# A nanobody against a BppU N-terminal domain-containing protein from Veillonella

The surface that the nanobody covers on this Veillonella protein, a BppU N-terminal domain-containing protein, is a group of β-strands and the loops at their edges. The strands present a mixture of aliphatic and charged side chains, and one adjoining loop is strongly acidic. All structures and binding effects described here come from computation, and none has been measured.

Target sequence: MAKKGKSHAAEYDFTLDQGSDYRFQLEIYNSDDTPKDITKNTYVCKIRRDAEDEEVLTEAVATIISNNIVEFHFRDEDTGNIDTDGLNYQELTEATYDILQITPDGEVTRLVNGFCSVSPGISYH

Starting nanobody: QVQLQESGGGLVQAGGSLRLSCAASGSKVSNHSMTWYRQAPGKQREWVATMSTLGRLNYASSVEGRFTLSRDNAKNTVYLQMNSLKPEDTAVYYCNLLLGITNYWGQGTQVTVSS

Structure prediction before any mutation:
């Protein structure tokens, strides 16, 4: 259960509109509040229906845009492919996500986790 | 239980090619980020290339243009095609599957590039 043992990950919830682009950025700091040099790290942001599901609904493209800032971009073609169970525009598909930091030698840290609500695209079949 | 089996390593002359395979069991490769790392003697393990769950490819600058990742979902296998090999590519190559925050590693396969 994500609530137990979650002591240092930030929690944020957001909504994706199916078929639309969505972008957000993280500014990353050391424990002494100085900007952290992240330029050699890899970042992963995946959305699942449930944290225990292996299947990924979609995944953001992560781009390091400065020494301590990474941007996550859910591309419109990828959000358009999310299976929303045939729900109409006003009915959201609830999902979970996290953001992982991976060092060049493979060490993984979870930075953020939370819920993502997926709003079905009204123009989809 | 997730298990990874690398194969395809060996001895090759500089300028040659090898194709590494990573066959997975216990989980589908299409559900995870699949990564190759390598470790040369006396050096820290270093990232080589990653295929995201959606199939996006990223390469370390030292191998970009020479190495190509691919995936065969029916065989539950990822491949690393290594062309224009250099002596600096000599290392043990490790396949990695990231499930949540847990890394699963294969046993590694030796690649040796002679001058």
């Amino acid at each position: 259960m994500a609530k137990k043992g979650k002591s240092h990950a930030a929690e944020y919830d957001f909504t994706l509109d199916q078929g639309s682009d969505y972008r957000f950025q993280l500014e990353i700091y050391n424990s002494d509040d100085t900007p952290k040099d992240i330029t050699k790290n890899t970042y992963v942001c995946k959305i699942r229906r449930d944290a225990e599901d292996e299947e990924v609904l979609t995944e953001a493209v992560a781009t390091i845009i400065s020494n301590n800032i990474v941007e996550f971009h859910f591309r419109d073609e990828d959000t358009g492919n999310i299976d929303t169970d045939g729900l109409n525009y006003q009915e959201l598909t609830e999902a979970t996500y996290d953001i992982l930091q991976i060092t060049p030698d493979g060490e993984v840290t979870r930075l953020v986790n939370g819920f993502c609500s997926v709003s079905p695209g009204i123009s989809y079949h | 239980q997730v298990q990874l089996q690398e194969s395809g390593g060996g001895l090759v002359q500089a300028g040659g090619s090898l194709r590494l395979s990573c066959a997975a069991s216990g989980s589908k490769v299409s559900n995870h980020s699949m990564t190759w790392y390598r470790q040369a003697p006396g050096k820290q393990r270093e990232w080589v290339a990653t295929m995201s769950t959606l199939g996006r490819l990223n390469y370390a600058s030292s191998v970009e243009g020479r190495f190509t990742l691919s995936r065969d979902n029916a065989k539950n296998t990822v491949y690393l095609q290594m062309n224009s090999l250099k002596p600096e590519d000599t290392a043990v190559y490790y396949c990695n599957l990231l499930l949540g925050i847990t890394n699963y590693w294969g046993q590694g396969t030796q690649v040796t590039v002679s001058s």

Residues are numbered sequentially along each chain, not by an antibody scheme. At the start, the binder's CDR1 meets target K46 and E54, its CDR2 lies against target E59, V61 and D78, and its CDR3 reaches target G106, V108 and R110. Framework residues hold the target loop containing P104 and D105. Each trial makes one change to the running best, initially this starting design.

Trial 1. The change G100F places an aromatic ring in the binder's CDR3, where glycine only grazes target L100. Computed binding goes up, and the variant becomes the running best. The phenylalanine packs against target R48, E52, D53 and E54, while binder I101 gains contact with target L100. Charged residues have hydrocarbon stems, and the ring probably benefits from covering these, which glycine cannot do.

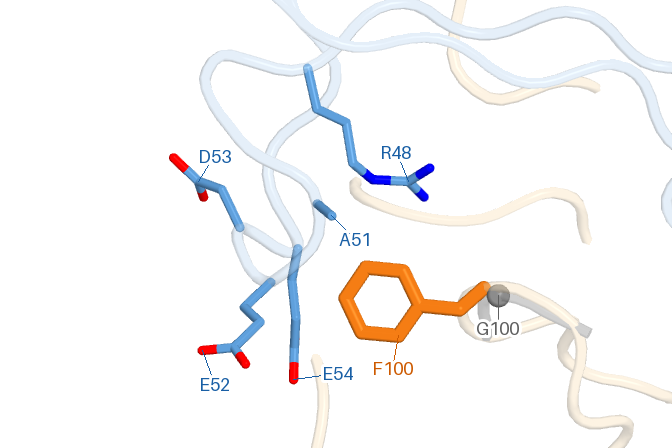
G100F beside target R48, A51, E52, D53 and E54, with the old side chain gray, the new one orange and target residues blue. In every panel, a dashed line is a polar contact in that particular model; some don't hold up in repeat predictions, and the text doesn't count them.

Trial 2. Binder N58, in CDR2, has no consistent contact with the target, and N58K gives it a longer, positively charged side chain. The variant is predicted to bind far worse. No reliable pose emerges, so contacts cannot explain the loss. A position that appears unused is not necessarily free to vary.

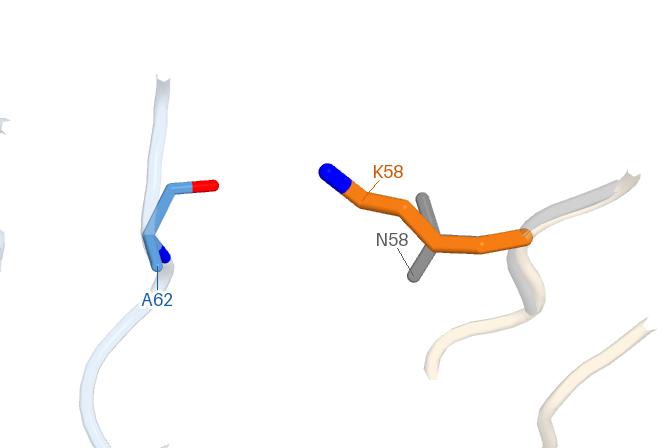
N58K laid onto the earlier design's pose, near target A62.

Trial 3. In CDR1, binder S27 forms a hydrogen bond to target E54. S27N replaces its hydroxyl with an amide, and computed binding goes down. Asparagine still bonds to E54, so the contacts leave the decline unexplained; the smaller serine may simply make that bond more easily.

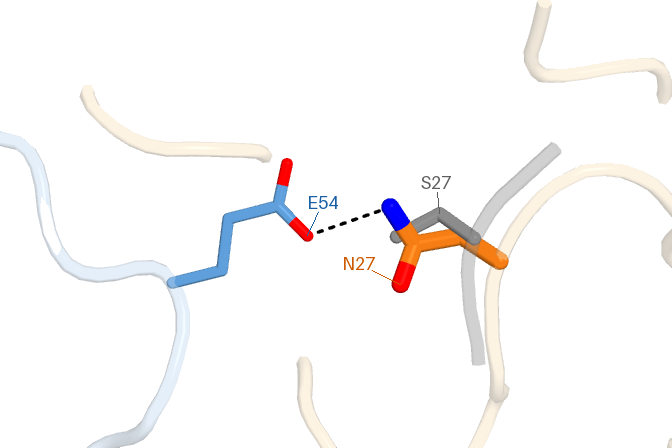
S27N with target E54.

Trial 4. N103L makes a CDR3 position nonpolar, where the binder's asparagine hydrogen-bonds to the backbone of target G106. Computed binding goes down sharply. Leucine packs on target G106 and V108, but the pose shifts: binder Y37 leaves G106, and binder W47 loses its backbone hydrogen bond with target P104. The asparagine's directional bond probably positions the binder in a way that packing cannot.

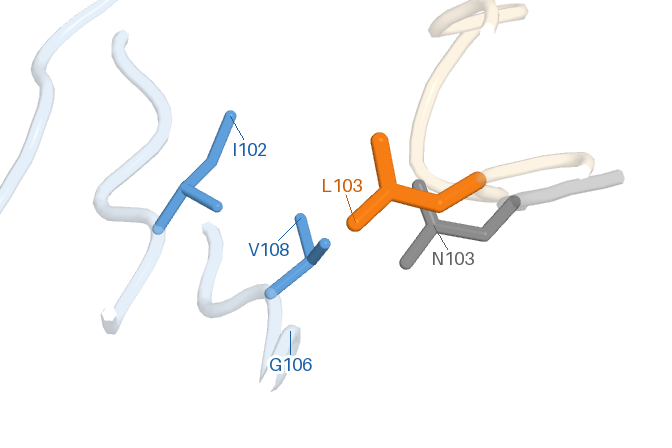
N103L with target I102, G106 and V108.

Trial 5. S27R introduces a positive charge in place of the binder serine that hydrogen-bonds to target E54. The design is predicted to bind worse. Arginine packs against E54 and forms a salt bridge with it, so the contacts alone would suggest a gain. Both larger residues tried here fall short of serine, perhaps because fixing a longer side chain in place costs more than its contact returns.

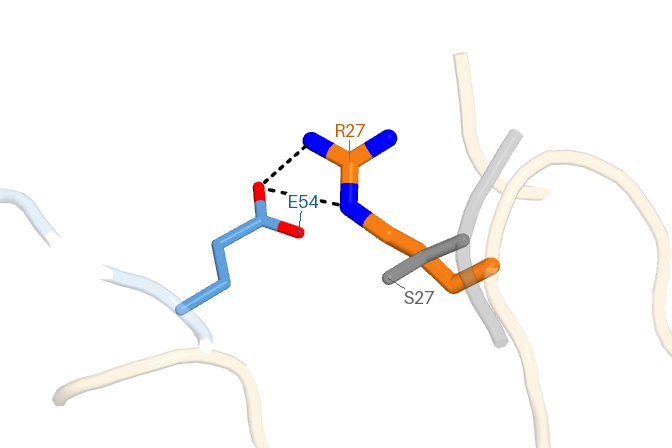
S27R with target E54.

Trial 6. F100Y adds a hydroxyl to the CDR3 ring that rests on target R48, E52, D53 and E54. Computed binding goes down by a large margin. Tyrosine keeps E52 but otherwise changes partners, packing on target D98 and hydrogen-bonding to target R110, while binder H32 gains packing on E54. The hydroxyl seems to draw the ring away from the site that suits phenylalanine.

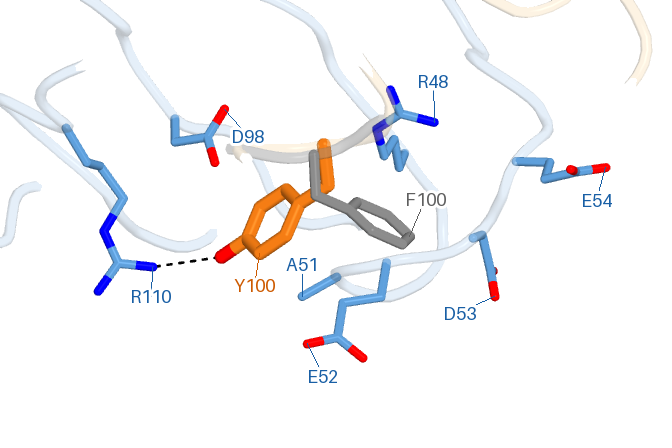
F100Y with target R48, A51, E52, D53, E54, D98 and R110.

Trial 7. Binder L99, also in CDR3, packs against target E54. With the change L99E, the nanobody is predicted to bind far worse. The model finds no dependable pose. A plausible cause is the loss of leucine's packing, compounded by a negative charge facing an acidic loop.

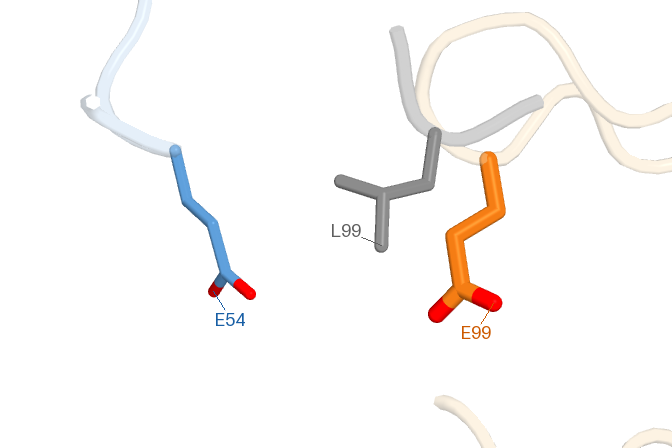
L99E with target E54.

Trial 8. T53Y enlarges a CDR2 residue with several roles: the binder's threonine hydrogen-bonds to target K46, packs on target V56 and bonds through its backbone to target E59. Computed binding goes down steeply. The complex has no well-defined pose, possibly because a ring cannot fit where threonine lies close against the strands.

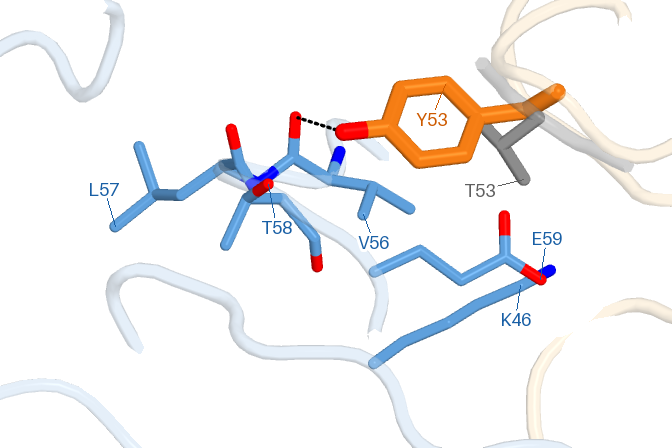
T53Y with target K46, V56, L57, T58 and E59.

Trial 9. L99M exchanges the binder leucine resting on target E54 for an unbranched residue of similar size. The variant is predicted to bind much worse. Methionine makes only glancing contact with E54. Since it too is nonpolar, the result suggests that leucine's branched shape matters as well as its lack of charge.

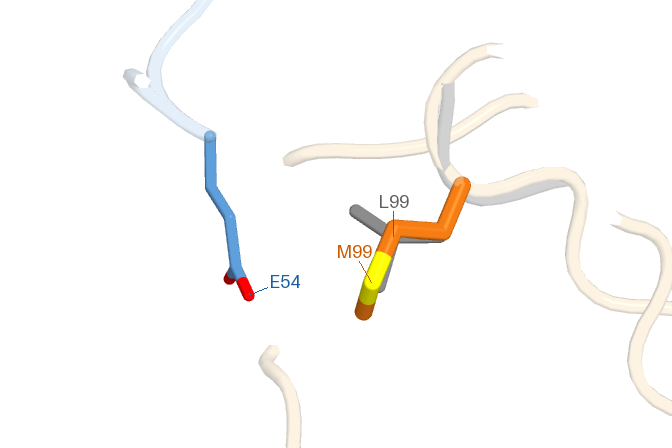
L99M with target E54.

Trial 10. L99P substitutes proline for the same leucine, the binder's contact with target E54. Computed binding goes far down. No pose can be assigned with confidence. Proline has less reach and restricts the backbone, so it may disturb CDR3 in addition to giving up the packing that all three replacements seem unable to supply.

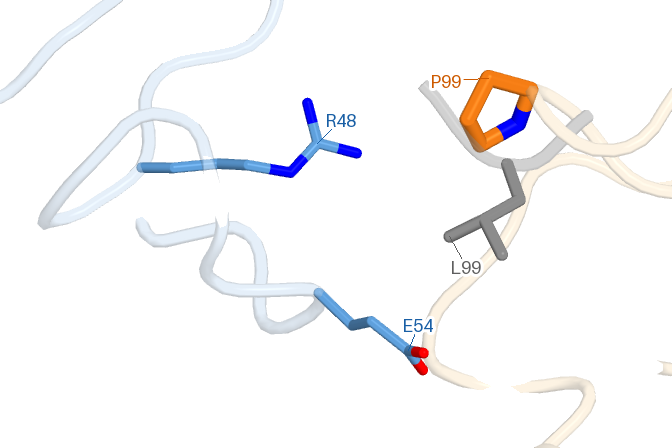
L99P laid onto the earlier design's pose, with target R48 and E54.

Trial 11. T53W puts the largest aromatic side chain where binder T53 meets target K46, V56 and E59. This design is predicted to bind far worse. As with tyrosine, the pose is uncertain, which is consistent with too little room for a ring.

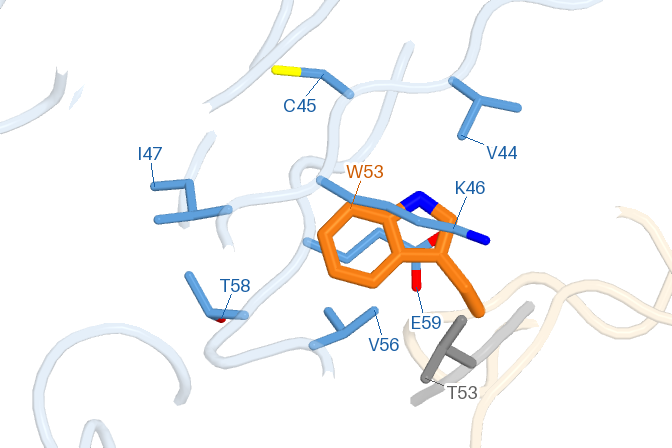
T53W laid onto the earlier design's pose, with target V44, C45, K46, I47, V56, T58 and E59.

Trial 12. T53H offers a smaller, polar ring in place of the threonine touching target K46, V56 and E59. Computed binding goes down markedly. Again no trustworthy pose is found. All three rings could form hydrogen bonds, so the likelier difficulty is their size or geometry. The running best still carries only G100F.

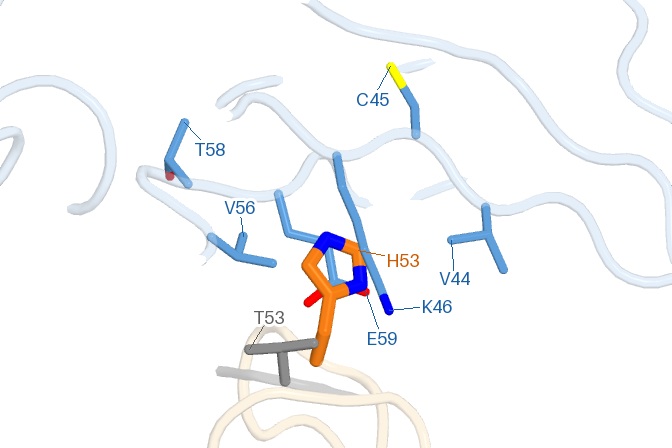
T53H laid onto the earlier design's pose, with target V44, C45, K46, V56, T58 and E59.

Trial 13. In the running best, binder H32 of CDR1 only brushes target K46 and E54. H32N replaces its ring with an amide. The variant is predicted to bind better and becomes the running best. Asparagine itself scarcely reaches K46, but the neighbouring binder N31 gains packing on E54. The benefit may be indirect, with the smaller residue letting CDR1 settle more comfortably.

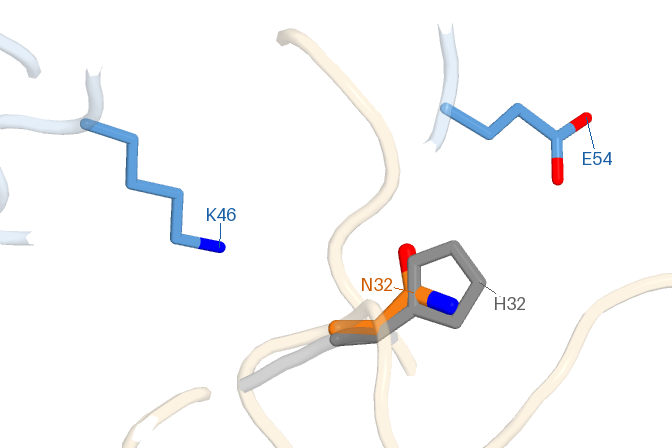
H32N with target K46 and E54.

Trial 14. S52Y enlarges a CDR2 serine that now has only slight contact with target E59. Computed binding goes down a long way. Tyrosine packs on target E59 and V61 and hydrogen-bonds to the backbone of target A62. Elsewhere, binder S33, Y37 and Q44 find new partners, but binder S27 and N31 lose target E54, and Y37 loses target D105. The ring appears to make its contacts at the expense of the wider fit.

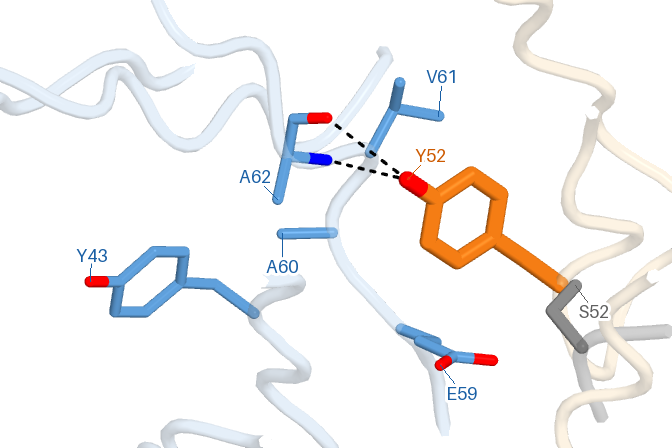
S52Y with target Y43, E59, A60, V61 and A62.

Trial 15. F100G restores the binder's original glycine, removing the ring from target R48, E52, D53 and E54. The design is predicted to bind far worse. Glycine hardly reaches target R48 and L100, and binder L99 loses its packing on E54. The phenylalanine thus remains important after H32N, and probably supports its neighbour's contact too.

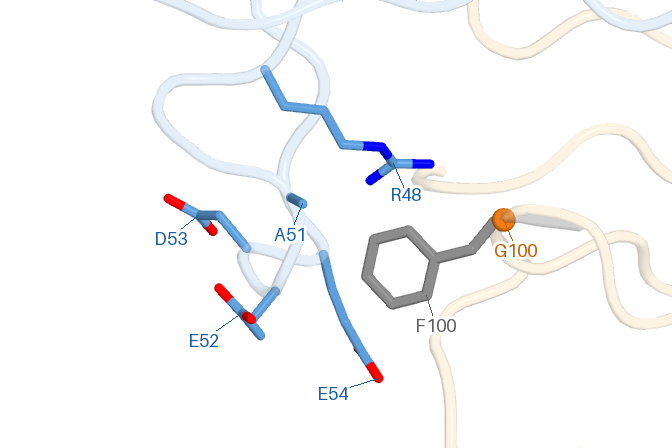
F100G with target R48, A51, E52, D53 and E54.

Trial 16. S33T adds a methyl group to the CDR1 serine that hydrogen-bonds to target K46. Computed binding goes up, and the change joins G100F and H32N in the running best. Threonine keeps the bond to K46. Binder T53 trades its own bond to K46 for an additional one to target E59, and binder N31 gives up its packing on target E54. The branched side chain may hold the hydroxyl more steadily, though the contacts do not settle the cause.

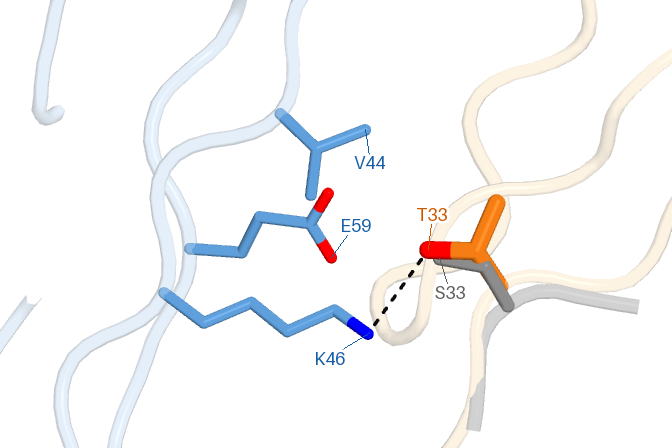
S33T with target V44, K46 and E59.

Trial 17. N103L is tried on this updated background, again replacing the binder asparagine bonded to the backbone of target G106. Computed binding goes down heavily. Leucine packs on target G106 and V108, binder L98 gains target V44 and L100, and binder Y37 moves onto target P104. However, Y37 loses target D105 and G106, and binder R45 loses its bond to the D105 backbone. On both backgrounds, the asparagine appears to keep the framework aligned with this loop.

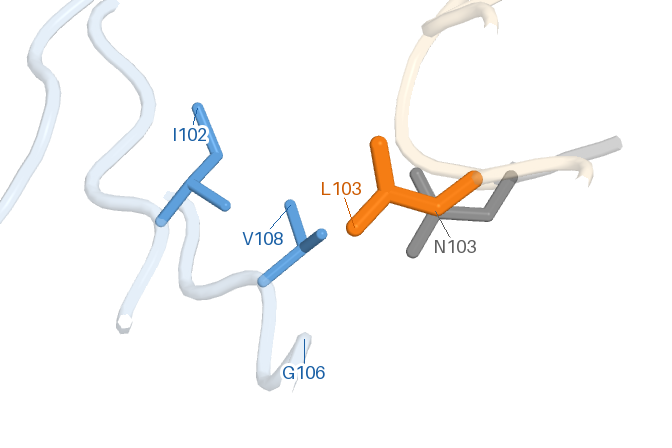
N103L with target I102, G106 and V108.

The best design overall carries H32N, S33T and G100F. It is predicted to bind far better than the starting nanobody, and its interface is modelled with confidence.

Final nanobody: QVQLQESGGGLVQAGGSLRLSCAASGSKVSNNTMTWYRQAPGKQREWVATMSTLGRLNYASSVEGRFTLSRDNAKNTVYLQMNSLKPEDTAVYYCNLLLFITNYWGQGTQVTVSS

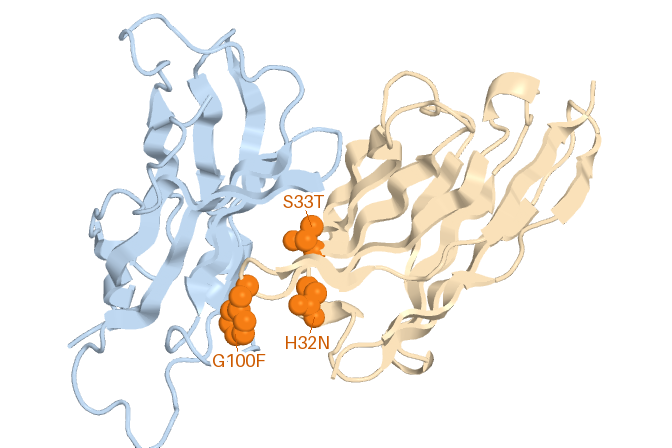
The whole final complex, with the target pale blue, the binder pale orange and side chains that differ from the start as orange spheres.

The predictions favor a binder that covers the target's acidic loop with nonpolar side chains of particular shape: phenylalanine at binder position 100, against target R48 and E52 to E54, and leucine at 99, against E54. Beside them, binder L98 and I101 cover target L100, I102, V108 and R110, although neither was varied.

Elsewhere they favor compact polar residues: binder S27 for target E54, T33 for target K46, T53 for target E59, and asparagine over histidine at 32. Binder N103 bonds to the backbone of target G106 and appears to support the hold of framework Y37, R45 and W47 on the same loop.

The predictions disfavor rings at binder 52 and 53, longer side chains at 27, lysine at 58, glutamate, methionine or proline at 99, tyrosine or glycine at 100, and leucine at 103. On this surface, a new salt bridge or added packing does not by itself improve computed binding, especially when it displaces contacts already in place.